This document concerns the biotin carboxyl carrier protein of acetyl-CoA carboxylase, from Bacteria, and a small designed protein meant to bind it.

Target sequence: MDLRKLKTLIDLVSESGISELEVTEGEGKVRIVKNAPPVYMQPAAGYAPQVSAAAPATSPAGEGAAPAAAPAPAAPQGHVVTSPMVGTFYRAPSPGADPFIQVGDTVKEGQTLCIIEAMKLLNEIESDKSGIVKEILVENGQAVEYGQPLFVVG

Starting binder, the first baseline: GPREEEGLAIARRAGRKFKALIDEIREEAAKRGYSDDDKDSEAVKEIKSLQRIMPTYAEALGRQYGASPAEIQRILMEIAAQ

In silico complex, binder last:
């Protein structure tokens, strides 16, 4: 992690009332704790591969829910993919191109579903579950908020 | 409430810090002849990394102050994009 970025993160934590901030960068994780224990220093040779979260909660295998098709207008069936950031939703990689996916498509975990444009950069949003695209909840070019539902995959 | 408004004020200050860092990254890249159009550049990769950090910070701040993480992240992104 860049030292300039790390300093900014430390400042962000210290200037707020939050007690900790954990960010993932590639394989590594950086955890900043305001009342941190003294053991951040690793005996390794200066880069700390162990920081990749010794217990990377690999059991978020929660609900691999693929329920039978049921008409449930009050409660969506399946996993909801939400926006990880504020931006503008696009269904295709460029204007005029074919959409990444359509309703009824089978998608795999890690497959690109859409783009969220933020700060002039195009961020590909991947499905976090395998399944069938049941719904697309937003329109191409629509502004979206953090946490806003985008897709239902089931 | 007053705690929620404090969280939003903190978010605005945080947004300015994110913006300052992003501006430094872009300025350094421009000196080396890189632009935002080069999506493989180190500058673009670093800025995208910061974009992914903003929601994590917004969640933590919202939890502490009872403010909406979505509103906090909107503030962060809006300011950082200036």
């Amino acid at each position: 992690m860049d030292l300039r970025k790390l300093k900014t993160l430390i400042d962000l934590v210290s200037e707020s009332g939050i007690s900790e901030l954990e960010v993932t960068e590639g394989e590594g994780k950086v955890r900043i704790v305001k009342n941190a224990p003294p053991v951040y220093m690793q005996p390794a040779a200066g880069y700390a591969p162990q920081v990749s979260a010794a217990a990377p909660a690999t059991s978020p295998a929660g609900e691999g829910a693929a329920p039978a098709a049921a008409p449930a207008p009050a409660a969506p069936q399946g996993h909801v993919v939400t926006s990880p950031m504020v931006g503008t939703f696009y269904r295709a990689p460029s204007p005029g191109a074919d959409p990444f996916i359509q309703v009824g498509d089978t998608v795999k975990e890690g497959q690109t579903l859409c783009i969220i444009e933020a700060m002039k950069l195009l961020n590909e949003i991947e499905s976090d579950k395998s399944g069938i695209v049941k719904e697309i909840l937003v329109e191409n070019g629509q502004a979206v908020e953090y946490g806003q539902p985008l897709f239902v995959v089931g | 409430g007053p705690r929620e408004e404090e969280g939003l004020a903190i978010a605005r200050r945080a947004g300015r810090k994110f913006k300052a860092l992003i501006d430094e990254i872009r300025e350094e890249a421009a000196k080396r002849g890189y632009s935002d159009d080069d999506k493989d550049s180190e500058a673009v990769k670093e800025i995208k990394s910061l974009q992914r950090i903003m929601p994590t910070y917004a969640e933590a701040l919202g939890r502490q102050y009872g403010a909406s993480p979505a509103e906090i992240q909107r503030i962060l992104m809006e300011i950082a994009a200036q």

Every structure and every change in binding described here was computed by a structure prediction model; nothing was measured in a lab.

Would one anticipate the candidate carrying R13Y and A81M to bind the target less well than the baseline, here the starting binder? Yes, weaker binding is predicted, and the baseline stays. The binder's Arg13, in helix 1, has no steady contact with the target, while its Ala81, near the end of helix 3, only grazes the target's Met119. Neither new side chain, the aromatic Tyr13 nor the long Met81, settles into a position the model is sure of. The contacts therefore don't explain the drop, and neither swap can be singled out.

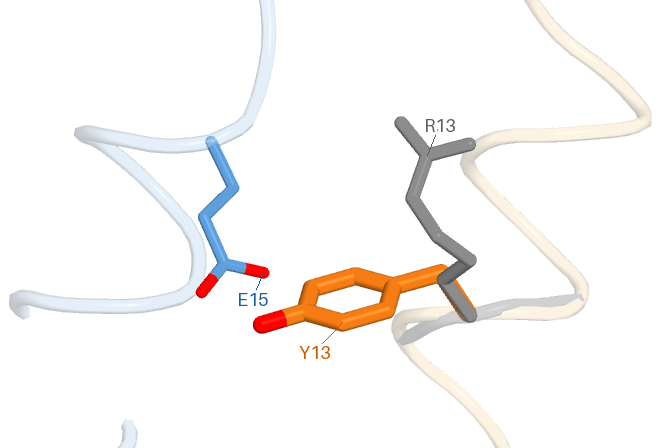
R13Y laid onto the earlier design's pose, with the old side chain in gray, the new one in orange and the target's Glu15 in blue. Only one of the repeated predictions is pictured each time, with dashes for its possible hydrogen bonds; the text goes by what most predictions agree on, which may be fewer bonds.

Good or bad for binding: Y57F together with A81N? Neither good nor bad, by prediction; the baseline is kept. In helix 2, the binder's Tyr57 hydrogen-bonds to the backbone of the target's Leu12 and packs against the target's Leu12, Ile18 and Leu21. Phe57 has no hydroxyl, so that hydrogen bond goes, but the ring keeps all three neighbors and adds the target's Ser16. In helix 3, Asn81 makes fuller contact with the target's Met119 than Ala81 did. The retained ring packing probably offsets much of the lost hydrogen bond, though the pair was only judged together.

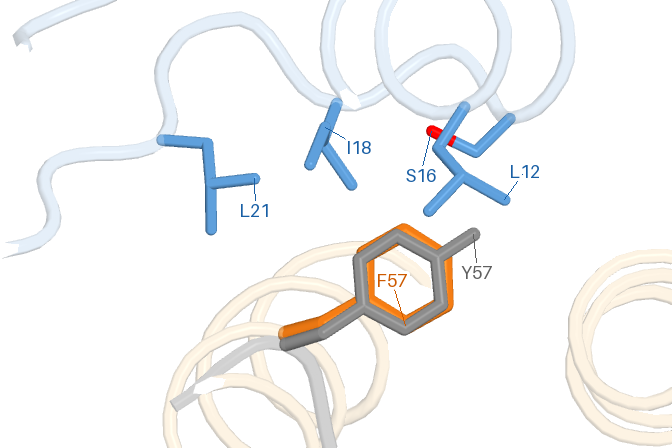
Y57F beside the target's Leu12, Ser16, Ile18 and Leu21.

Quick question: do V44L and E46R, both in helix 2, make the binder bind the target better? No, it is predicted to bind worse, so the baseline is unchanged. Val44 of the binder packs on the target's Leu121. Glu46 forms a salt bridge with the target's Lys5, although it also sits near two acidic target residues, Asp2 and Glu25. After the swaps, the model can't place Leu44 or Arg46 with confidence. One likely reason for the loss is charge: Arg46 can't replace the salt bridge to Lys5, since both are positive. The share owed to V44L remains unknown.

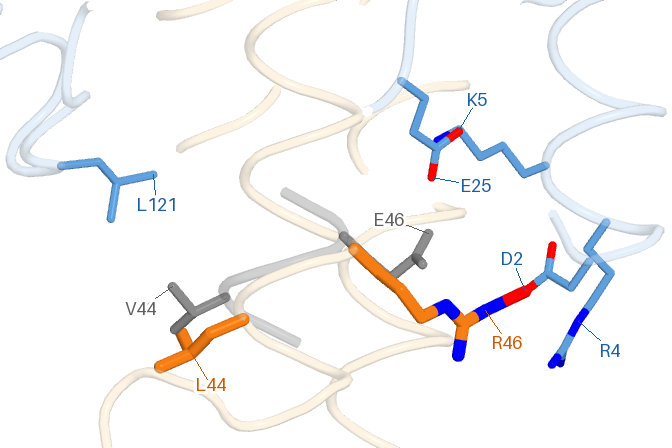
E46R and V44L, with the target's Asp2, Arg4, Lys5, Glu25 and Leu121.

Do A70M and R74K, both in helix 3, weaken the interaction between the binder and the target? No, the interaction is predicted to be essentially unaffected, and the baseline carries on. Ala70 of the binder packs on the target's Tyr146, and the larger Met70 does the same. Arg74 lies only loosely against the target's Val86 and Glu145; Lys74 packs on Val86 and forms a salt bridge with Glu145. Lysine keeps arginine's positive charge, which presumably is why this acidic neighbor accepts it. The extra contacts bring no predicted gain.

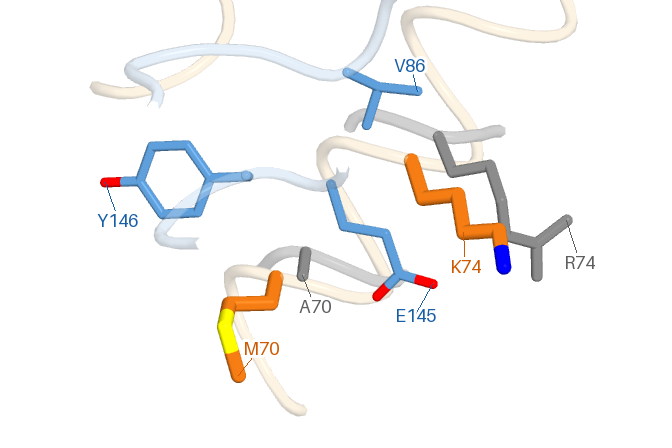
R74K and A70M near the target's Val86, Glu145 and Tyr146.

Would the candidate with Q51M and Q73N be preferred over the baseline for engaging the target? Yes, it is predicted to bind better, and it becomes the new baseline. In helix 2, the binder's Gln51 hydrogen-bonds to the backbone of the target's Ala118 and to the target's Asn123, and packs on Met119. Met51 gives up both hydrogen bonds and packs on the target's Ala118, Met119 and Leu121 instead. In helix 3, the shorter Asn73 keeps Gln73's contact with the target's Tyr146 but loses those with Met85 and Val86. A plausible reason for the gain is that a greasy side chain suits the mostly nonpolar surroundings of position 51, but the two swaps were never separated.

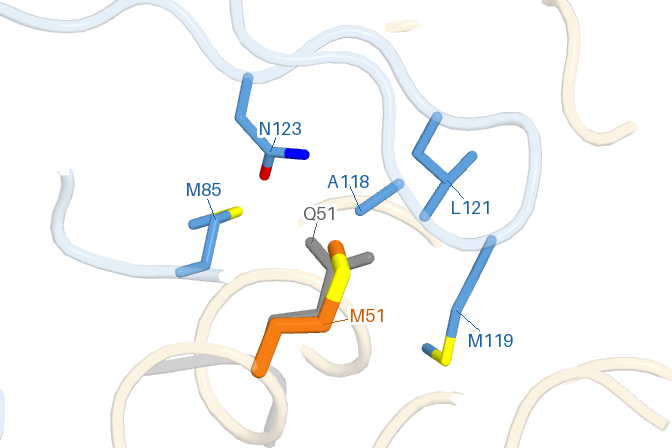
Q51M among the target's Met85, Ala118, Met119, Leu121 and Asn123.

Would one anticipate Y57F, now paired with A80V, to bind the target less well than the new baseline? Yes, weaker binding is predicted, and this candidate is set aside. Phe57 again loses the hydrogen bond to the backbone of the target's Leu12 while keeping its packing on Leu12, Ile18 and Leu21 and touching Ser16. In helix 3, the binder's Ala80 barely reaches the target's Met119, whereas the bulkier Val80 packs on it. Elsewhere, the binder's Glu46 loses its salt bridge with the target's Lys5. That lost charge pairing may contribute, but the contacts don't settle why Y57F comes out worse here and level in its earlier pairing.

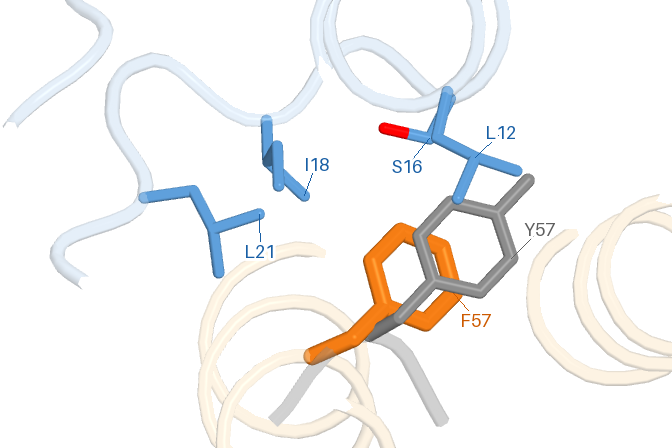
Y57F, in its pairing with A80V, beside the target's Leu12, Ser16, Ile18 and Leu21.

Good or bad for binding: F18M in helix 1 with P55E in helix 2? Bad, according to the prediction; the baseline holds. The binder's Phe18 packs on the target's Leu12, but Met18 makes only light contact with Leu12 and Thr8. At position 55, proline packs on the target's Tyr146, and so does the glutamate that replaces it. The likelier weak point is the loss of phenylalanine's broad nonpolar ring against Leu12, though a harmful effect of the new negative charge at position 55 can't be excluded.

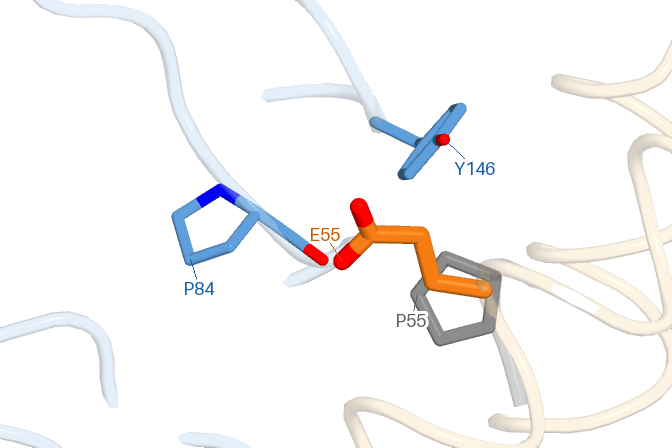
P55E near the target's Pro84 and Tyr146.

Quick question: do L21Q in helix 1 and V44I in helix 2 make the binder bind the target better? No, binding is predicted to get worse, and the baseline stays put. The binder's Leu21 packs on the target's Arg4, Lys5 and Thr8. Gln21 hydrogen-bonds to Thr8 but keeps packing only on Arg4. Meanwhile Ile44 touches the target's Leu121 less firmly than Val44 did. Exchanging a nonpolar side chain for a polar one at position 21 probably costs more packing than the single hydrogen bond returns, but V44I may share the blame.

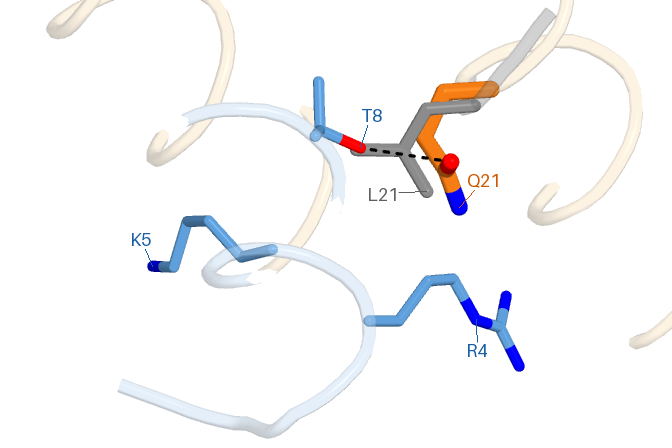
L21Q with the target's Arg4, Lys5 and Thr8.

Do E6R in helix 1 and P55G in helix 2 weaken the interaction between the binder and the target? No, the interaction is predicted to tighten by a large margin, and this candidate becomes the baseline. Position 6 has no steady contact with the target, either as glutamate or as arginine. At position 55, the proline's packing on the target's Tyr146 disappears, and the backbone of Gly55 hydrogen-bonds to Tyr146 instead. Glycine's lack of a side chain may let the two come close enough for this. Even so, one new hydrogen bond hardly accounts for so large a gain, and the contribution of E6R is unknown.

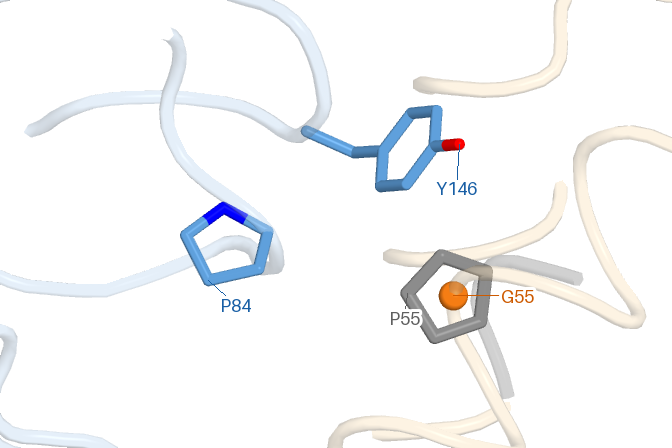
P55G near the target's Pro84 and Tyr146.

Would the candidate with M77N and A81G, both in helix 3, be preferred over the baseline for engaging the target? No, the baseline is predicted to bind better, and it remains in place. The binder's Met77 packs on the target's Met85, Val86 and Met119; Asn77 holds on to Val86 alone. Ala81 packs on Met119, while Gly81, with no side chain, scarcely touches it. Both swaps strip nonpolar contact from the same methionine, which is the probable reason for the drop, although their shares can't be divided.

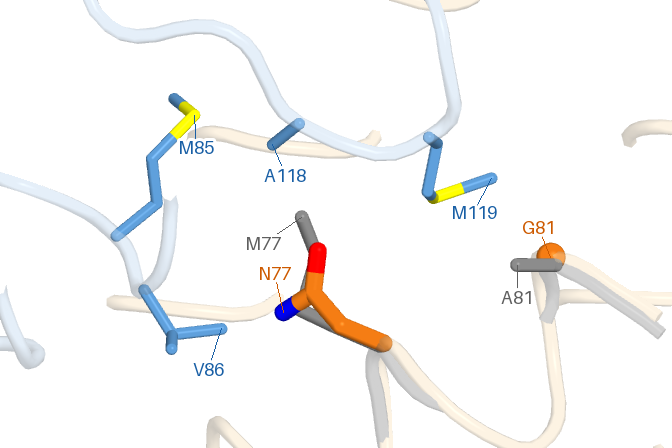
M77N and A81G, with the target's Met85, Val86, Ala118 and Met119.

Would one anticipate the candidate with Q64H in helix 2 and A80V in helix 3 to bind the target less well than the baseline? No, comparable binding is predicted, and the baseline isn't replaced. The binder's Gln64 packs on the target's Gly17. His64 does too, while also packing on Ile18 and hydrogen-bonding to the backbone of Gly17. Val80 packs on the target's Met119, just as Ala80 does. The binder's Ala60, however, loses its contact with Ile18, and Tyr57 loses its packing on Leu12, so gains and losses may roughly cancel.

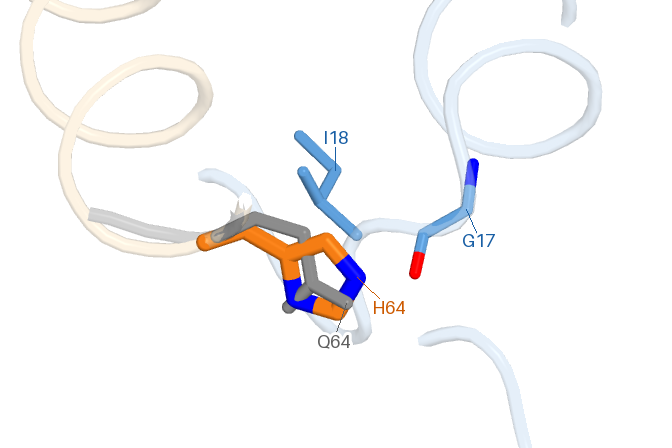
Q64H beside the target's Gly17 and Ile18.

Good or bad for binding: E24I in helix 1 with E59R in helix 2? Bad, and by a large margin in the prediction; the baseline stands. The binder's Glu24 packs on the target's Arg4 and forms a salt bridge with it; Ile24 can only pack. Glu59 packs on the target's Tyr146 and hydrogen-bonds to it, whereas Arg59 hardly touches that residue. The pair thus removes two polar links at once, one of them between opposite charges, which plausibly explains the size of the loss. How much each swap costs is not known.

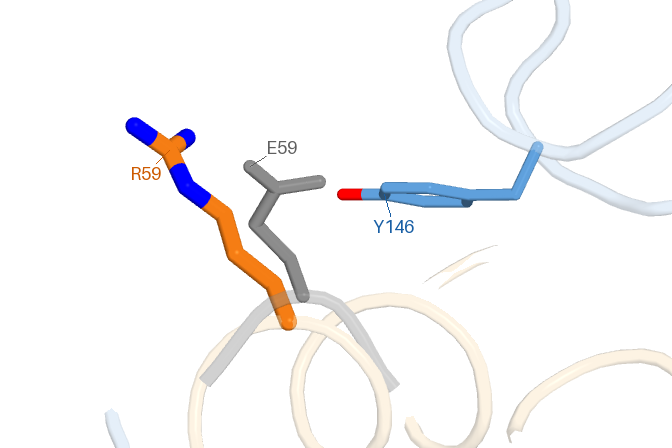
E59R near the target's Tyr146.

Quick question: do P69M and N73M, both in helix 3, make the binder bind the target better? No, it is predicted to bind far worse, and the baseline is retained. The binder's Pro69 packs on the target's Tyr146, but Met69 has no steady contact. Asn73 packs on Tyr146 and hydrogen-bonds to the backbone of the target's Val86; Met73 packs on both residues without that hydrogen bond, which its nonpolar side chain can't supply. The binder's Arg52 also loses its hydrogen bond to the backbone of the target's Glu124. Losing polar links is a likely part of the cause, with the two swaps' effects still entangled.

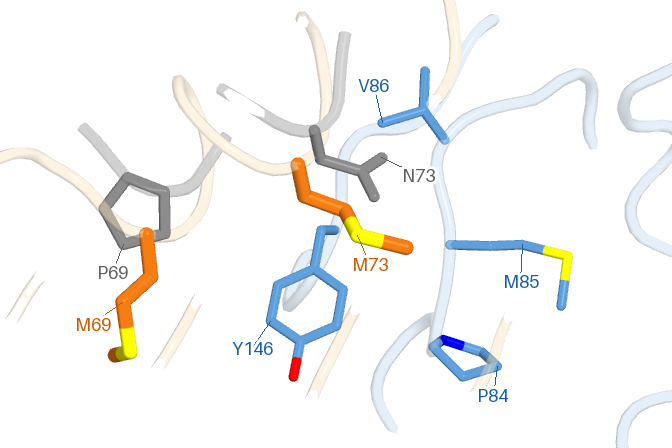
N73M and P69M, with the target's Pro84, Met85, Val86 and Tyr146.

Do E4K, in helix 1, and D37K, in the loop after it, weaken the interaction between the binder and the target? No, the prediction shows it essentially unaffected, and the baseline is unchanged. Neither position has a steady contact with the target before or after the swap. Both acidic side chains become basic, yet with no close partner on the target, the reversal of charge seems to matter little.

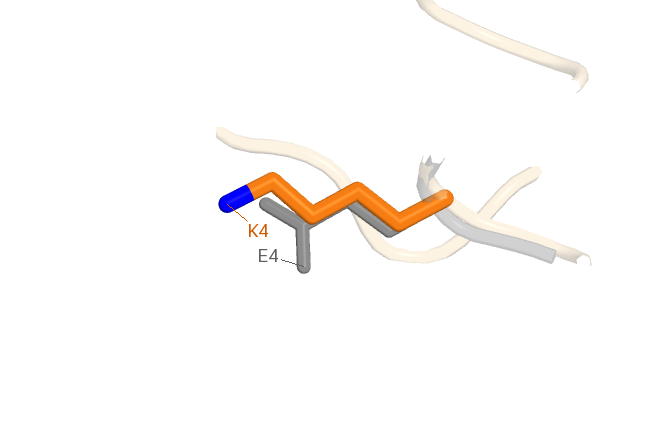
E4K, where no target residue is close enough to be drawn.

Would the candidate with R26Y in helix 1 and N73H in helix 3 be preferred over the baseline for engaging the target? No, the baseline is predicted to bind better and is kept. The binder's Arg26 lies lightly against the target's Met119 and Leu121; Tyr26 brushes only Leu121. His73 keeps asparagine's hydrogen bond to the backbone of the target's Val86 and its packing on Tyr146, and adds packing on Met85 and Val86. Those richer contacts at position 73 don't explain a loss, and the small change at position 26 offers no clear reason either.

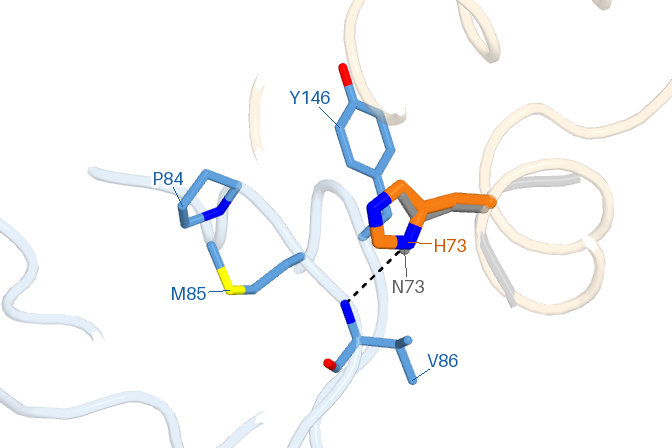
N73H, with the target's Pro84, Met85, Val86 and Tyr146.

Would one anticipate the candidate with R74L and M77L, both in helix 3, to bind the target less well than the baseline? Yes, far weaker binding is predicted, and the baseline is not displaced. The binder's Arg74 forms a salt bridge with the target's Glu145; Leu74 packs on Val86 instead. Leu77 keeps Met77's packing on the target's Val86 and Met119 but loses Met85. Removing the positive charge opposite Glu145 is a likely contributor, while the part played by M77L stays open.

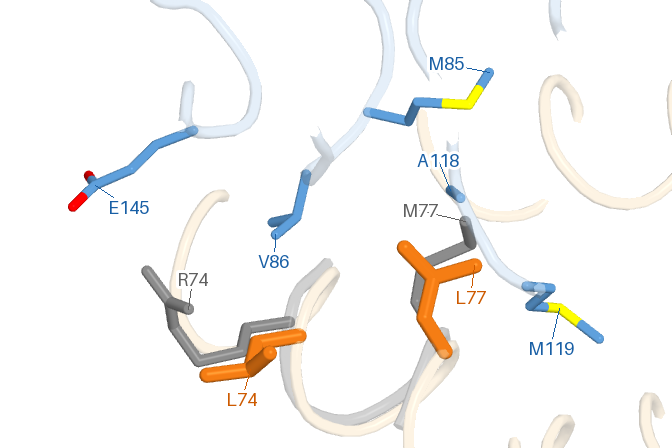
M77L and R74L, with the target's Met85, Val86, Ala118, Met119 and Glu145.

Which binder comes out best overall? It is the one carrying E6R, Q51M, P55G and Q73N, predicted to bind far better than the starting design.

Final binder: GPREERGLAIARRAGRKFKALIDEIREEAAKRGYSDDDKDSEAVKEIKSLMRIMGTYAEALGRQYGASPAEINRILMEIAAQ

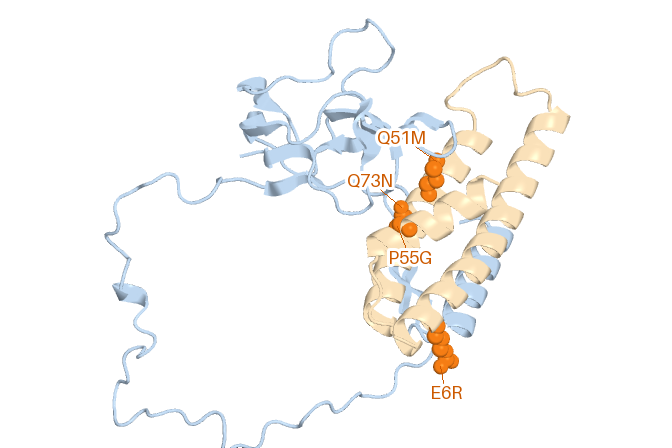
The whole final complex, with the target in pale blue, the binder in pale orange and the side chains that differ from the start as orange spheres.

What, then, does this target want from a binder? The predictions favor nonpolar side chains where the target is nonpolar: Phe18 against Leu12, Val44 against Leu121, and Met51 and Met77 around Met119. Leu21 belongs with them, packing on Arg4, Lys5 and Thr8. They also favor charges opposite their partners: Glu24 facing Arg4, Glu46 facing Lys5, and a basic residue at position 74, arginine or lysine, facing Glu145. Around the target's Tyr146, the best design has Gly55, Glu59, Pro69 and Asn73. Position 73 is the subtle one, since methionine and histidine both sit in weaker pairs, even though histidine keeps the hydrogen bond to Val86.

What is best avoided is reversing or erasing those charges, or trading buried nonpolar contact for polar groups. Positions 4 and 37, away from the target, seem free to vary, and position 64 tolerates histidine. Since every candidate carried two swaps, these remain leanings about pairs, not verdicts on single residues.